# Editing a nanobody against a DUF4031 protein

The target is a DUF4031 domain-containing protein from Actinomycetes.

Target sequence: MTVYVDDMRRRANLTGRPARWSHLMADGPYAHDQLMQAALDLGLRPEWIQHEGTHREHFDVTETVRQCAIAAGIAEPISYPRQTGELLARKRITHLDTQETR

Starting nanobody, numbered sequentially along the chain: QVQLVESGGRLVQTGGSLRLSCAASGDTDSIVYIGWFRQAPGKEREFVAAIHRSSGRTYYADSVAGRFTISRDNAKNTVALQMNSLKPEDTAIYYCAAEVADPRRPQEDYWGQGTQVTVSS

The predicted pose of the binder on its target:
Amino acid sequence: MTVYVDDMRRRANLTGRPARWSHLMADGPYAHDQLMQAALDLGLRPEWIQHEGTHREHFDVTETVRQCAIAAGIAEPISYPRQTGELLARKRITHLDTQETR
Amino acid sequence: QVQLVESGGRLVQTGGSLRLSCAASGDTDSIVYIGWFRQAPGKEREFVAAIHRSSGRTYYADSVAGRFTISRDNAKNTVALQMNSLKPEDTAIYYCAAEVADPRRPQEDYWGQGTQVTVSS
Repeated sequence: MTVYVDDMRRRANLTGRPARWSHLMADGPYAHDQLMQAALDLGLRPEWIQHEGTHREHFDVTETVRQCAIAAGIAEPISYPRQTGELLARKRITHLDTQETR
Repeated sequence: QVQLVESGGRLVQTGGSLRLSCAASGDTDSIVYIGWFRQAPGKEREFVAAIHRSSGRTYYADSVAGRFTISRDNAKNTVALQMNSLKPEDTAIYYCAAEVADPRRPQEDYWGQGTQVTVSS
């Protein structure tokens, strides 16, 4: 089970495209709790979470926070947009499966 | 809304030590992280170290871990970078950076003008 941080902000700075943040996300059956724990370990506030309860839930982070997460081993770096998109696609499928009742 | 001023950069010999300082002013209560990045000529700016303002937790890039120490003055709004065992590869302009946030999310980085550190053989 893994927490991830992408590099959208860093890539935006290099390409001149507007983006203000990178994304801290998690996957797996305990993704929400692991994401919240990573955020607390980084000193983020729980209420900063975006899209809570959906497959897109994440924290927006600056380059300093991104680097801190990587340095502390809290999050694995992934590349925007490819790896971020692959992660979201996997989480969307898992999220839809868990919302079905039998 | 935050101003950052670095000082302390100079020429030192390989194996030497140097202490950088960063003074913050303005809306310093909104600072969440403060730290250091560096940029050598022709290279991308790279992370060096940061400190979480309220908890005091510190973070280091692998390339400086064990050699550099970031610390905070409790009288406050200054952050120092103690650099030991300096190598020519540490030659760069060192920038102080602060992250400020609103209640919902981190939003802005502020940067100093930089201070030149040169490590000679």

The structures and binding effects described here may be plausible, but all are computed and none is measured.

## Round 1

The starting nanobody, the first template, receives alanine in place of Arg104, a CDR3 residue with no lasting target contact. The variant ranks about level, so the template stands. Alanine finds no partner either, suggesting that the long, charged side chain contributes little here.

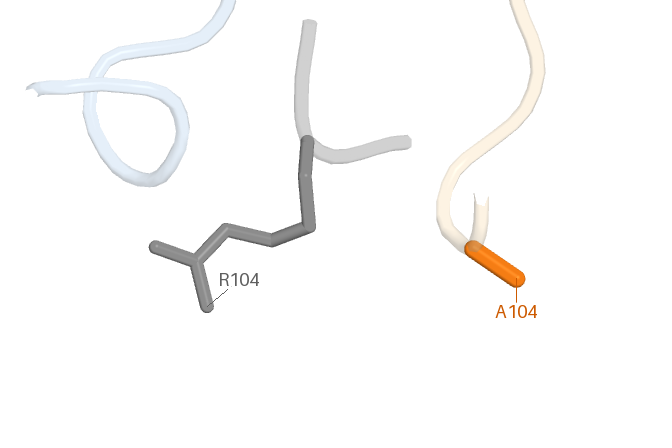
Alanine in place of Arg104, with the old binder overlaid on the new pose and no target residue near enough to draw; close-ups show old side chains gray, new ones orange and target residues blue. Throughout, dashed lines are the polar contacts of just the one model drawn; the text counts only contacts that most of the models share.

## Round 2

Serine goes in place of Asp102, a CDR3 residue that grazes the target's Trp48. The design ranks better and becomes the template. Serine is just as peripheral, so the contacts leave the gain unexplained.

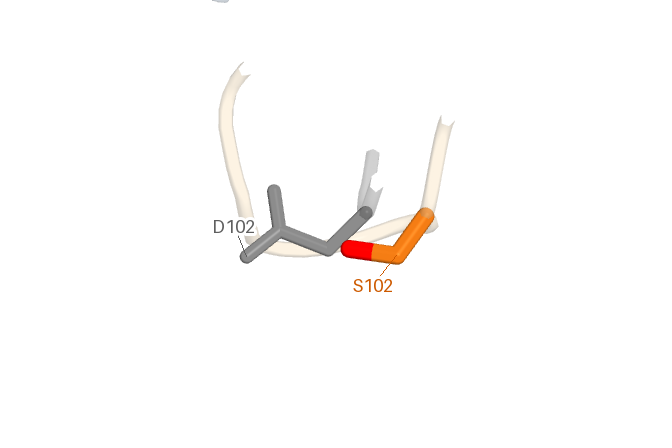
Serine in place of Asp102, with no target residue near enough to draw.

## Round 3

Two edits enter: glutamine in place of His52 in CDR2, which skims the target's Gly43, and proline in place of Gln107 in CDR3, which skims its Trp21 and Thr62. The predicted effect is positive, and both are carried forward.

Gln52 rests against the target's Leu42, while Pro107 lies against Trp48 and hydrogen-bonds to Trp21 through its backbone. The binder's Phe47 also gains contact with Cys68, and its Glu108 a salt bridge with Arg20. Proline may stiffen the loop in a useful shape, but neither edit can be credited alone.

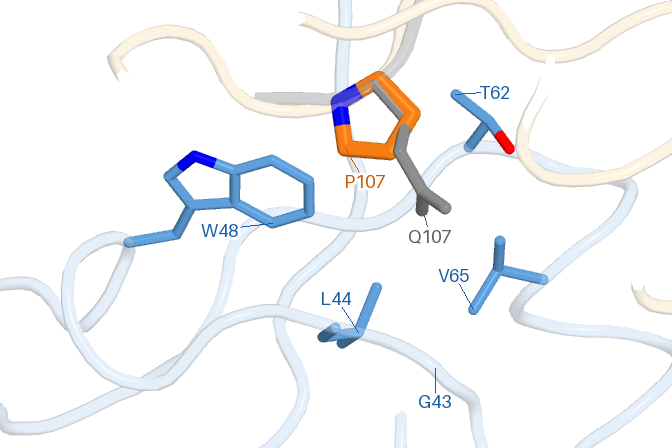
Proline in place of Gln107, with target Gly43, Leu44, Trp48, Thr62 and Val65.

## Round 4

This round puts tryptophan in place of Tyr33 in CDR1 and histidine in place of Tyr59 in CDR2. On the target's helices, Tyr33 covers Leu42, Thr64, Val65 and Cys68 and hydrogen-bonds to the Leu42 backbone; Tyr59 leans on Cys68 and Ala72. The pair ranks far worse and is dropped.

Both new rings keep the old partners. Among shifts elsewhere, the binder's Glu99 loses the target's Thr64, and its Asp109 loses Arg9. Altered ring sizes may disturb the fit, though the responsible edit is unclear.

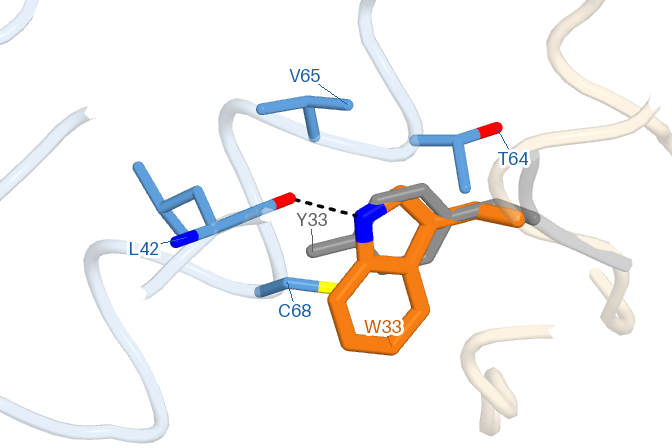
Tryptophan in place of Tyr33, with target Leu42, Thr64, Val65 and Cys68.

## Round 5

Phenylalanine in place of Tyr33 removes the hydroxyl that bonds to the target's Leu42, and glycine in place of Ala101 removes a CDR3 methyl group touching its Trp48. The ranking hardly moves, and neither edit is kept. Phe33 preserves the packing without the hydrogen bond, while Gly101 only brushes Trp48. The ring therefore seems more important than its hydroxyl.

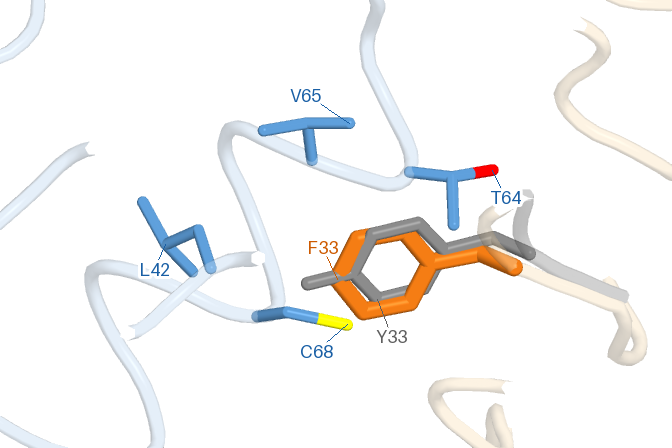
Phenylalanine in place of Tyr33, with target Leu42, Thr64, Val65 and Cys68.

## Round 6

The sole edit is arginine in place of Tyr59, the ring beside the target's Cys68 and Ala72. Its predicted effect is strongly negative, and the template stays. No reliable complex emerges, so new contacts cannot be read. A flexible, charged chain is probably a poor substitute for tyrosine's fit on this nonpolar patch.

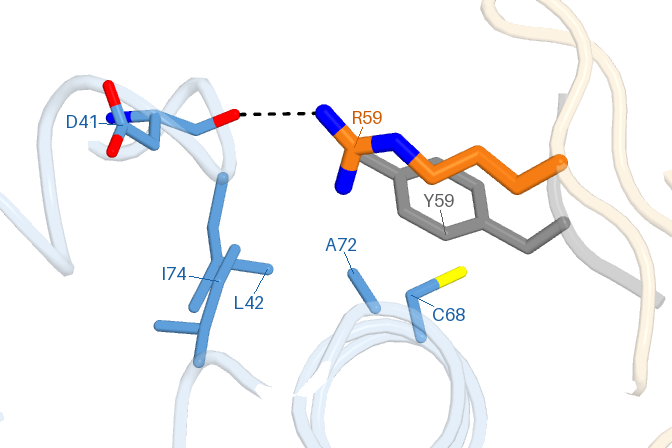
Arginine in place of Tyr59, with target Asp41, Leu42, Cys68, Ala72 and Ile74.

## Round 7

Arginine is tried in place of Ala50, a CDR2 residue in faint contact with the target's Thr64 and Cys68. The variant ranks much worse and is discarded. Its placement is uncertain, but there may be no room for a large, charged group so near the helix.

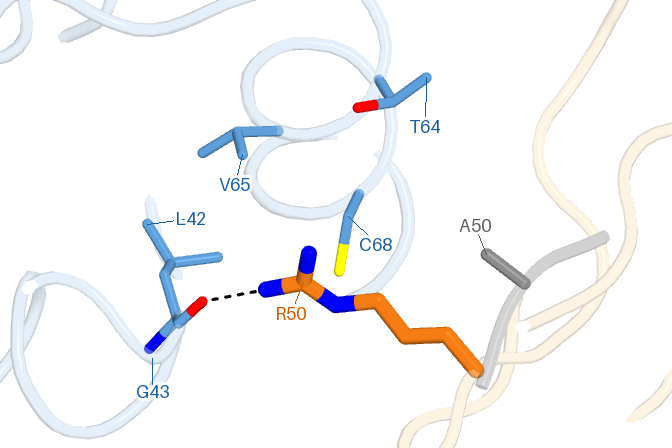
Arginine in place of Ala50, with target Leu42, Gly43, Thr64, Val65 and Cys68.

## Round 8

In CDR3, arginine goes in place of Pro106, which sits against the target's Trp21 and Asp60. The predicted effect is neutral, leaving the template unchanged. Arginine retains both neighbours, forms a salt bridge with Asp60 and hydrogen-bonds to the target's Gln50. These exposed bonds may merely repay the cost of shedding water and losing proline's rigidity.

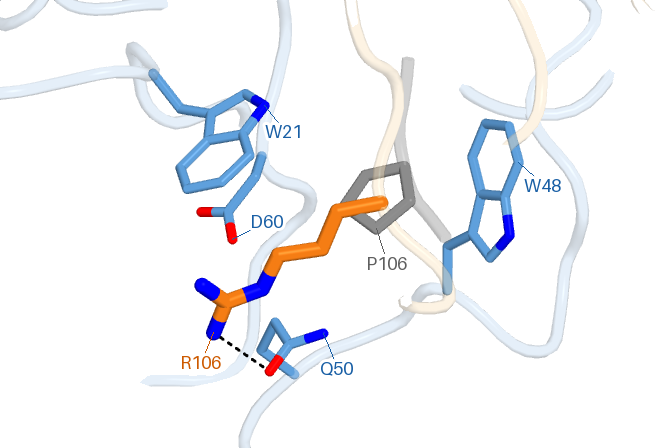
Arginine in place of Pro106, with target Trp21, Trp48, Gln50 and Asp60.

## Round 9

Here the edits are tryptophan in place of Tyr59, next to the target's Cys68 and Ala72, and phenylalanine in place of Pro106, next to its Trp21 and Asp60. Together they rank far worse and are set aside.

Trp59 extends its contacts to the target's Ala71 and hydrogen-bonds to the Cys68 backbone, while Phe106 keeps only Trp21. The binder's Phe47 loses Cys68, and its Glu99 loses Thr64. The added bulk may displace neighbours, though the two edits cannot be separated.

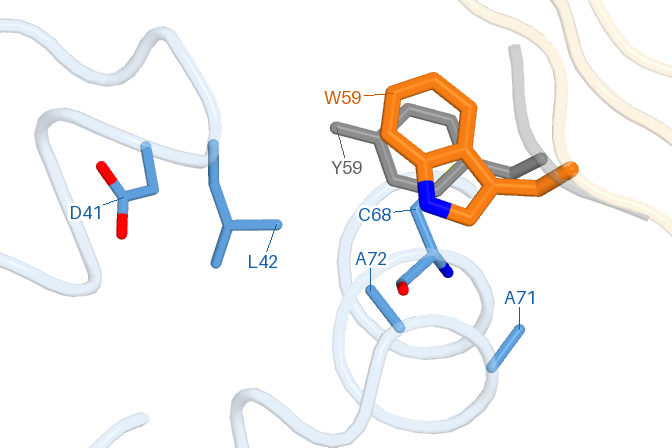
Tryptophan in place of Tyr59, with target Asp41, Leu42, Cys68, Ala71 and Ala72.

## Round 10

Glutamine in place of Asp109 neutralizes the CDR3 side chain paired with the target's Arg9. The design ranks much as before and is not adopted. Gln109 instead touches the target's Thr62 and hydrogen-bonds to Thr64, while the binder's Pro107 loses its bond to Trp21. The salt bridge appears replaceable.

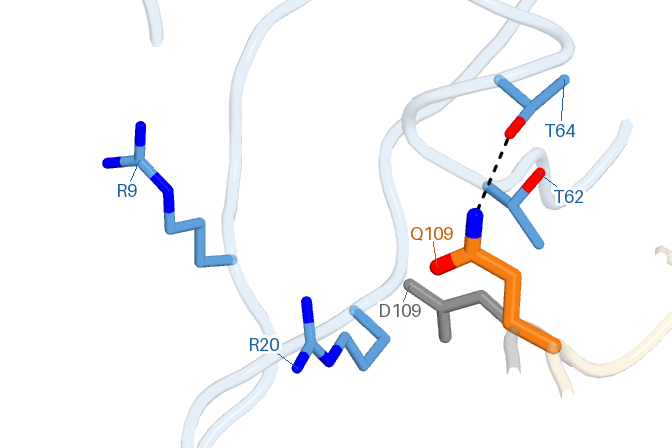
Glutamine in place of Asp109, with target Arg9, Arg20, Thr62 and Thr64.

## Round 11

Aspartate in place of Tyr59 changes the partner of the target's Cys68 and Ala72, and leucine in place of Pro106 changes that of its Trp21 and Asp60. The predicted effect is heavily negative, so the template holds. The complex cannot be modelled with confidence. Losing the tyrosine is the likelier cause, since position 106 tolerates at least arginine, but leucine is untested alone.

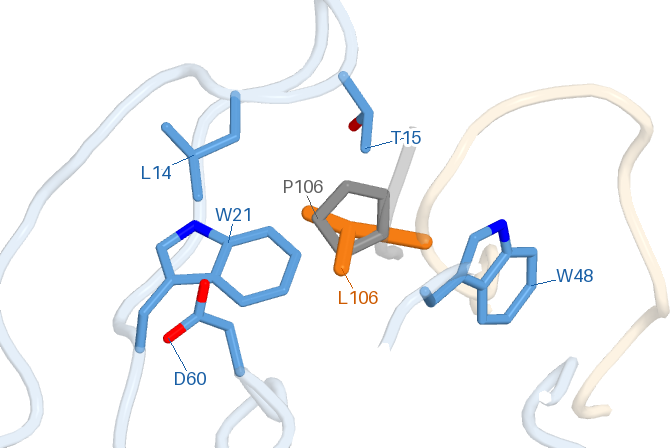
Leucine in place of Pro106, with target Leu14, Thr15, Trp21, Trp48 and Asp60.

## Round 12

The binder receives phenylalanine in place of Gln52, which contacts the target's Leu42, and valine in place of Pro103, a CDR3 residue at the fringe of the target's Arg45, Glu47 and Trp48. This variant ranks far below the template and is abandoned. Without a dependable binding geometry, crowding at position 52 and a loosened CDR3 both remain conjectures.

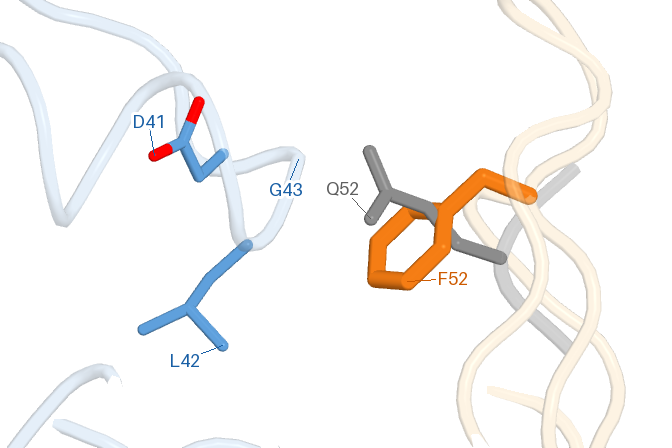
Phenylalanine in place of Gln52, with target Asp41, Leu42 and Gly43.

## Round 13

CDR3 takes alanine in place of Glu99, which touches and hydrogen-bonds to the target's Thr62 and Thr64, and lysine in place of Arg104, which now grazes its Trp48. There is no clear change in rank, and the template remains.

Ala99 keeps only a contact with Thr64, and Lys104 stays marginal. The binder's Asp109 leaves Arg9 to hydrogen-bond with both threonines, perhaps compensating for the missing glutamate.

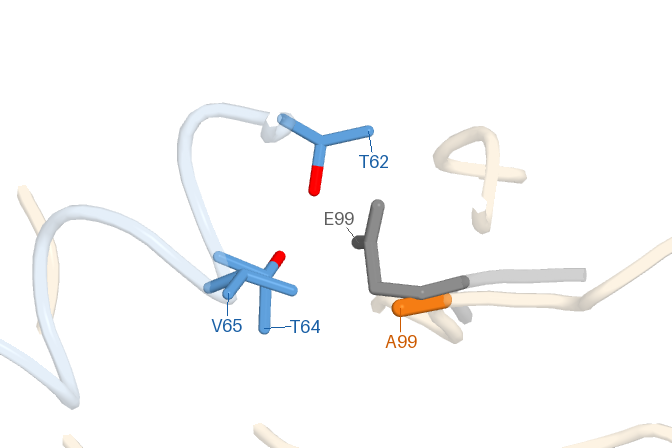
Alanine in place of Glu99, with target Thr62, Thr64 and Val65.

## Round 14

Aspartate in place of Glu99 shortens the acid that meets the target's Thr62 and Thr64. This design ranks better and takes over as the template. Asp99 still touches and hydrogen-bonds to Thr62 but gives up Thr64. The shorter side chain may hold its bond with less strain or less loss of freedom, although the contacts alone do not explain the gain.

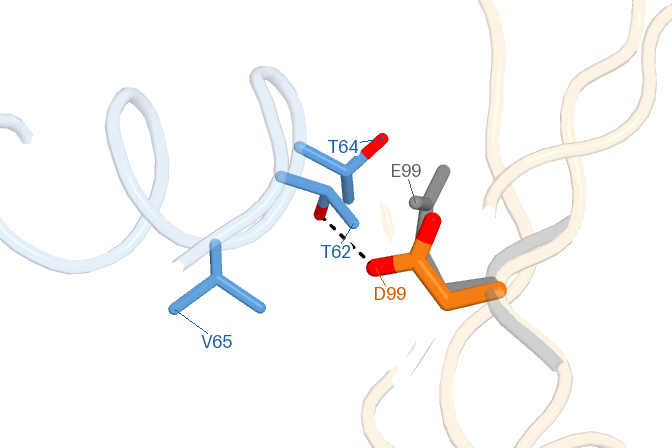
Aspartate in place of Glu99, with target Thr62, Thr64 and Val65.

## Round 15

Leucine goes in place of Tyr33, which spans the target's Leu42, Thr64, Val65 and Cys68, and serine in place of Asp99, the partner of its Thr62. The predicted effect is negative, and both are dropped.

Leu33 loses Leu42 entirely. Ser99 keeps the hydrogen bond to Thr62 but not the packing, and the binder's Asp109 parts from Arg9. Leucine may be too short to span the patch, though serine could share the responsibility.

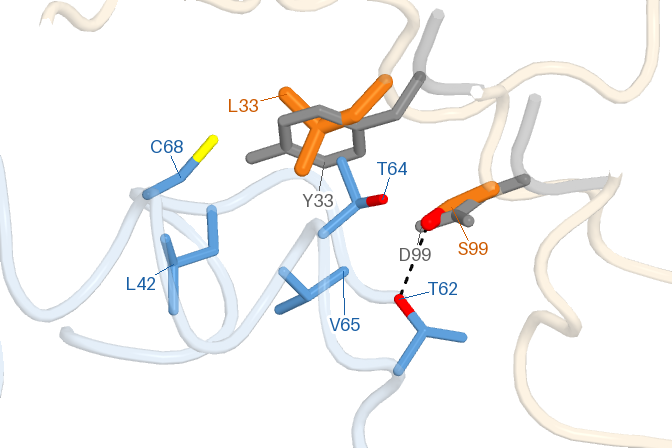
Leucine in place of Tyr33 and serine in place of Asp99, with target Leu42, Thr62, Thr64, Val65 and Cys68.

## Round 16

The CDR3 edits are serine in place of Ala97, marginally touching the target's Thr64, and methionine in place of Glu108, which pairs with its Arg20 and lies against Trp21. The variant ranks on a par with the template, which is retained. Ser97 remains marginal, and Met108 forfeits the salt bridge and only skims Trp21. This ion pair, too, seems dispensable.

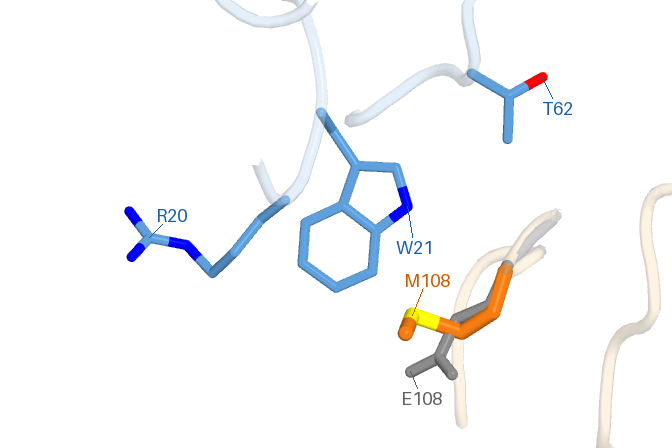
Methionine in place of Glu108, with target Arg20, Trp21 and Thr62.

## Round 17

Aspartate in place of Tyr33 alters the residue covering the target's Leu42, Thr64, Val65 and Cys68, and tyrosine in place of Glu108 alters the partner of its Arg20 and Trp21. The pair ranks much worse and is not kept. No trustworthy arrangement is found. A short acid on a largely nonpolar surface is the more plausible cause, although Tyr108 may contribute.

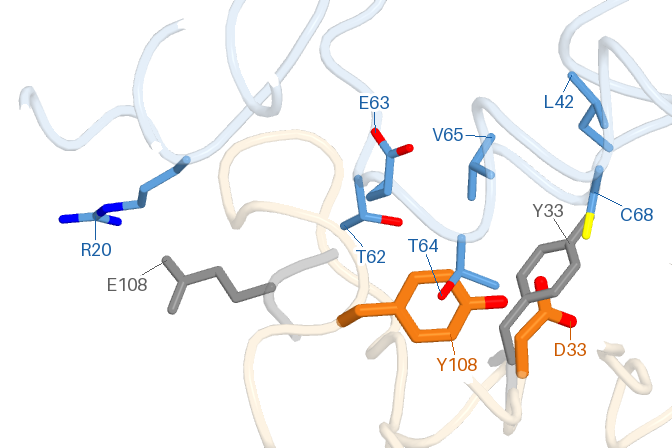
Aspartate in place of Tyr33 and tyrosine in place of Glu108, overlaid on the template's pose, with target Arg20, Leu42, Thr62, Glu63, Thr64, Val65 and Cys68.

## The resulting design

The best design comes from round 14 and carries Gln52, Asp99, Ser102 and Pro107. It ranks far better than the starting nanobody, and its interface is predicted with confidence.

Final sequence: QVQLVESGGRLVQTGGSLRLSCAASGDTDSIVYIGWFRQAPGKEREFVAAIQRSSGRTYYADSVAGRFTISRDNAKNTVALQMNSLKPEDTAIYYCAADVASPRRPPEDYWGQGTQVTVSS

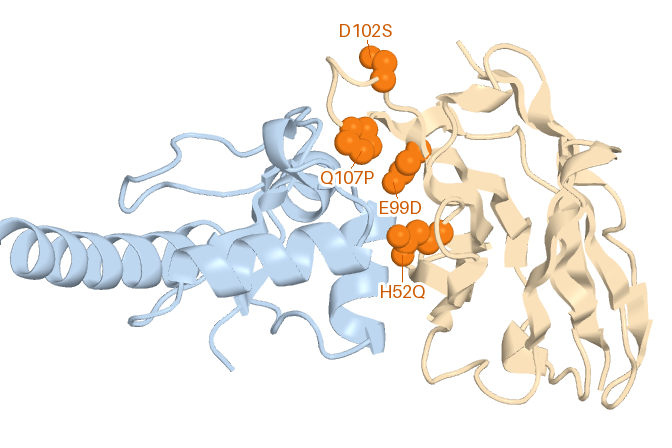
The whole final complex, with the target pale blue, the binder pale orange and side chains that differ from the start as orange spheres.

## What the predictions favor

The predictions favor aromatic cover for the target's helical patch of Leu42, Thr64, Val65, Cys68 and Ala72. Binder position 33 suits tyrosine or phenylalanine, and position 59 is best left as tyrosine, since every variant replacing it ranks far worse. The unedited framework adds Phe37 and Phe47 against the same region, and Glu44 paired with the target's Arg10.

In CDR3, they favor a short acid at 99 facing the target's Thr62, and serine over aspartate at 102. Proline at 107, adopted together with glutamine at 52, belongs to a loop that lies against the target's Trp21 and Trp48 and hydrogen-bonds to them through its own backbone. The charges at binder positions 104, 108 and 109 appear optional, and a new salt bridge from 106 brings no predicted gain in affinity.

The edits to avoid are arginine at 50 or 59 and, on the weaker evidence of paired edits, tryptophan or aspartate at 33 or 59, leucine at 33, histidine at 59 and phenylalanine at 52. In these models, the target rewards a close fit more than added bulk or extra polar bonds.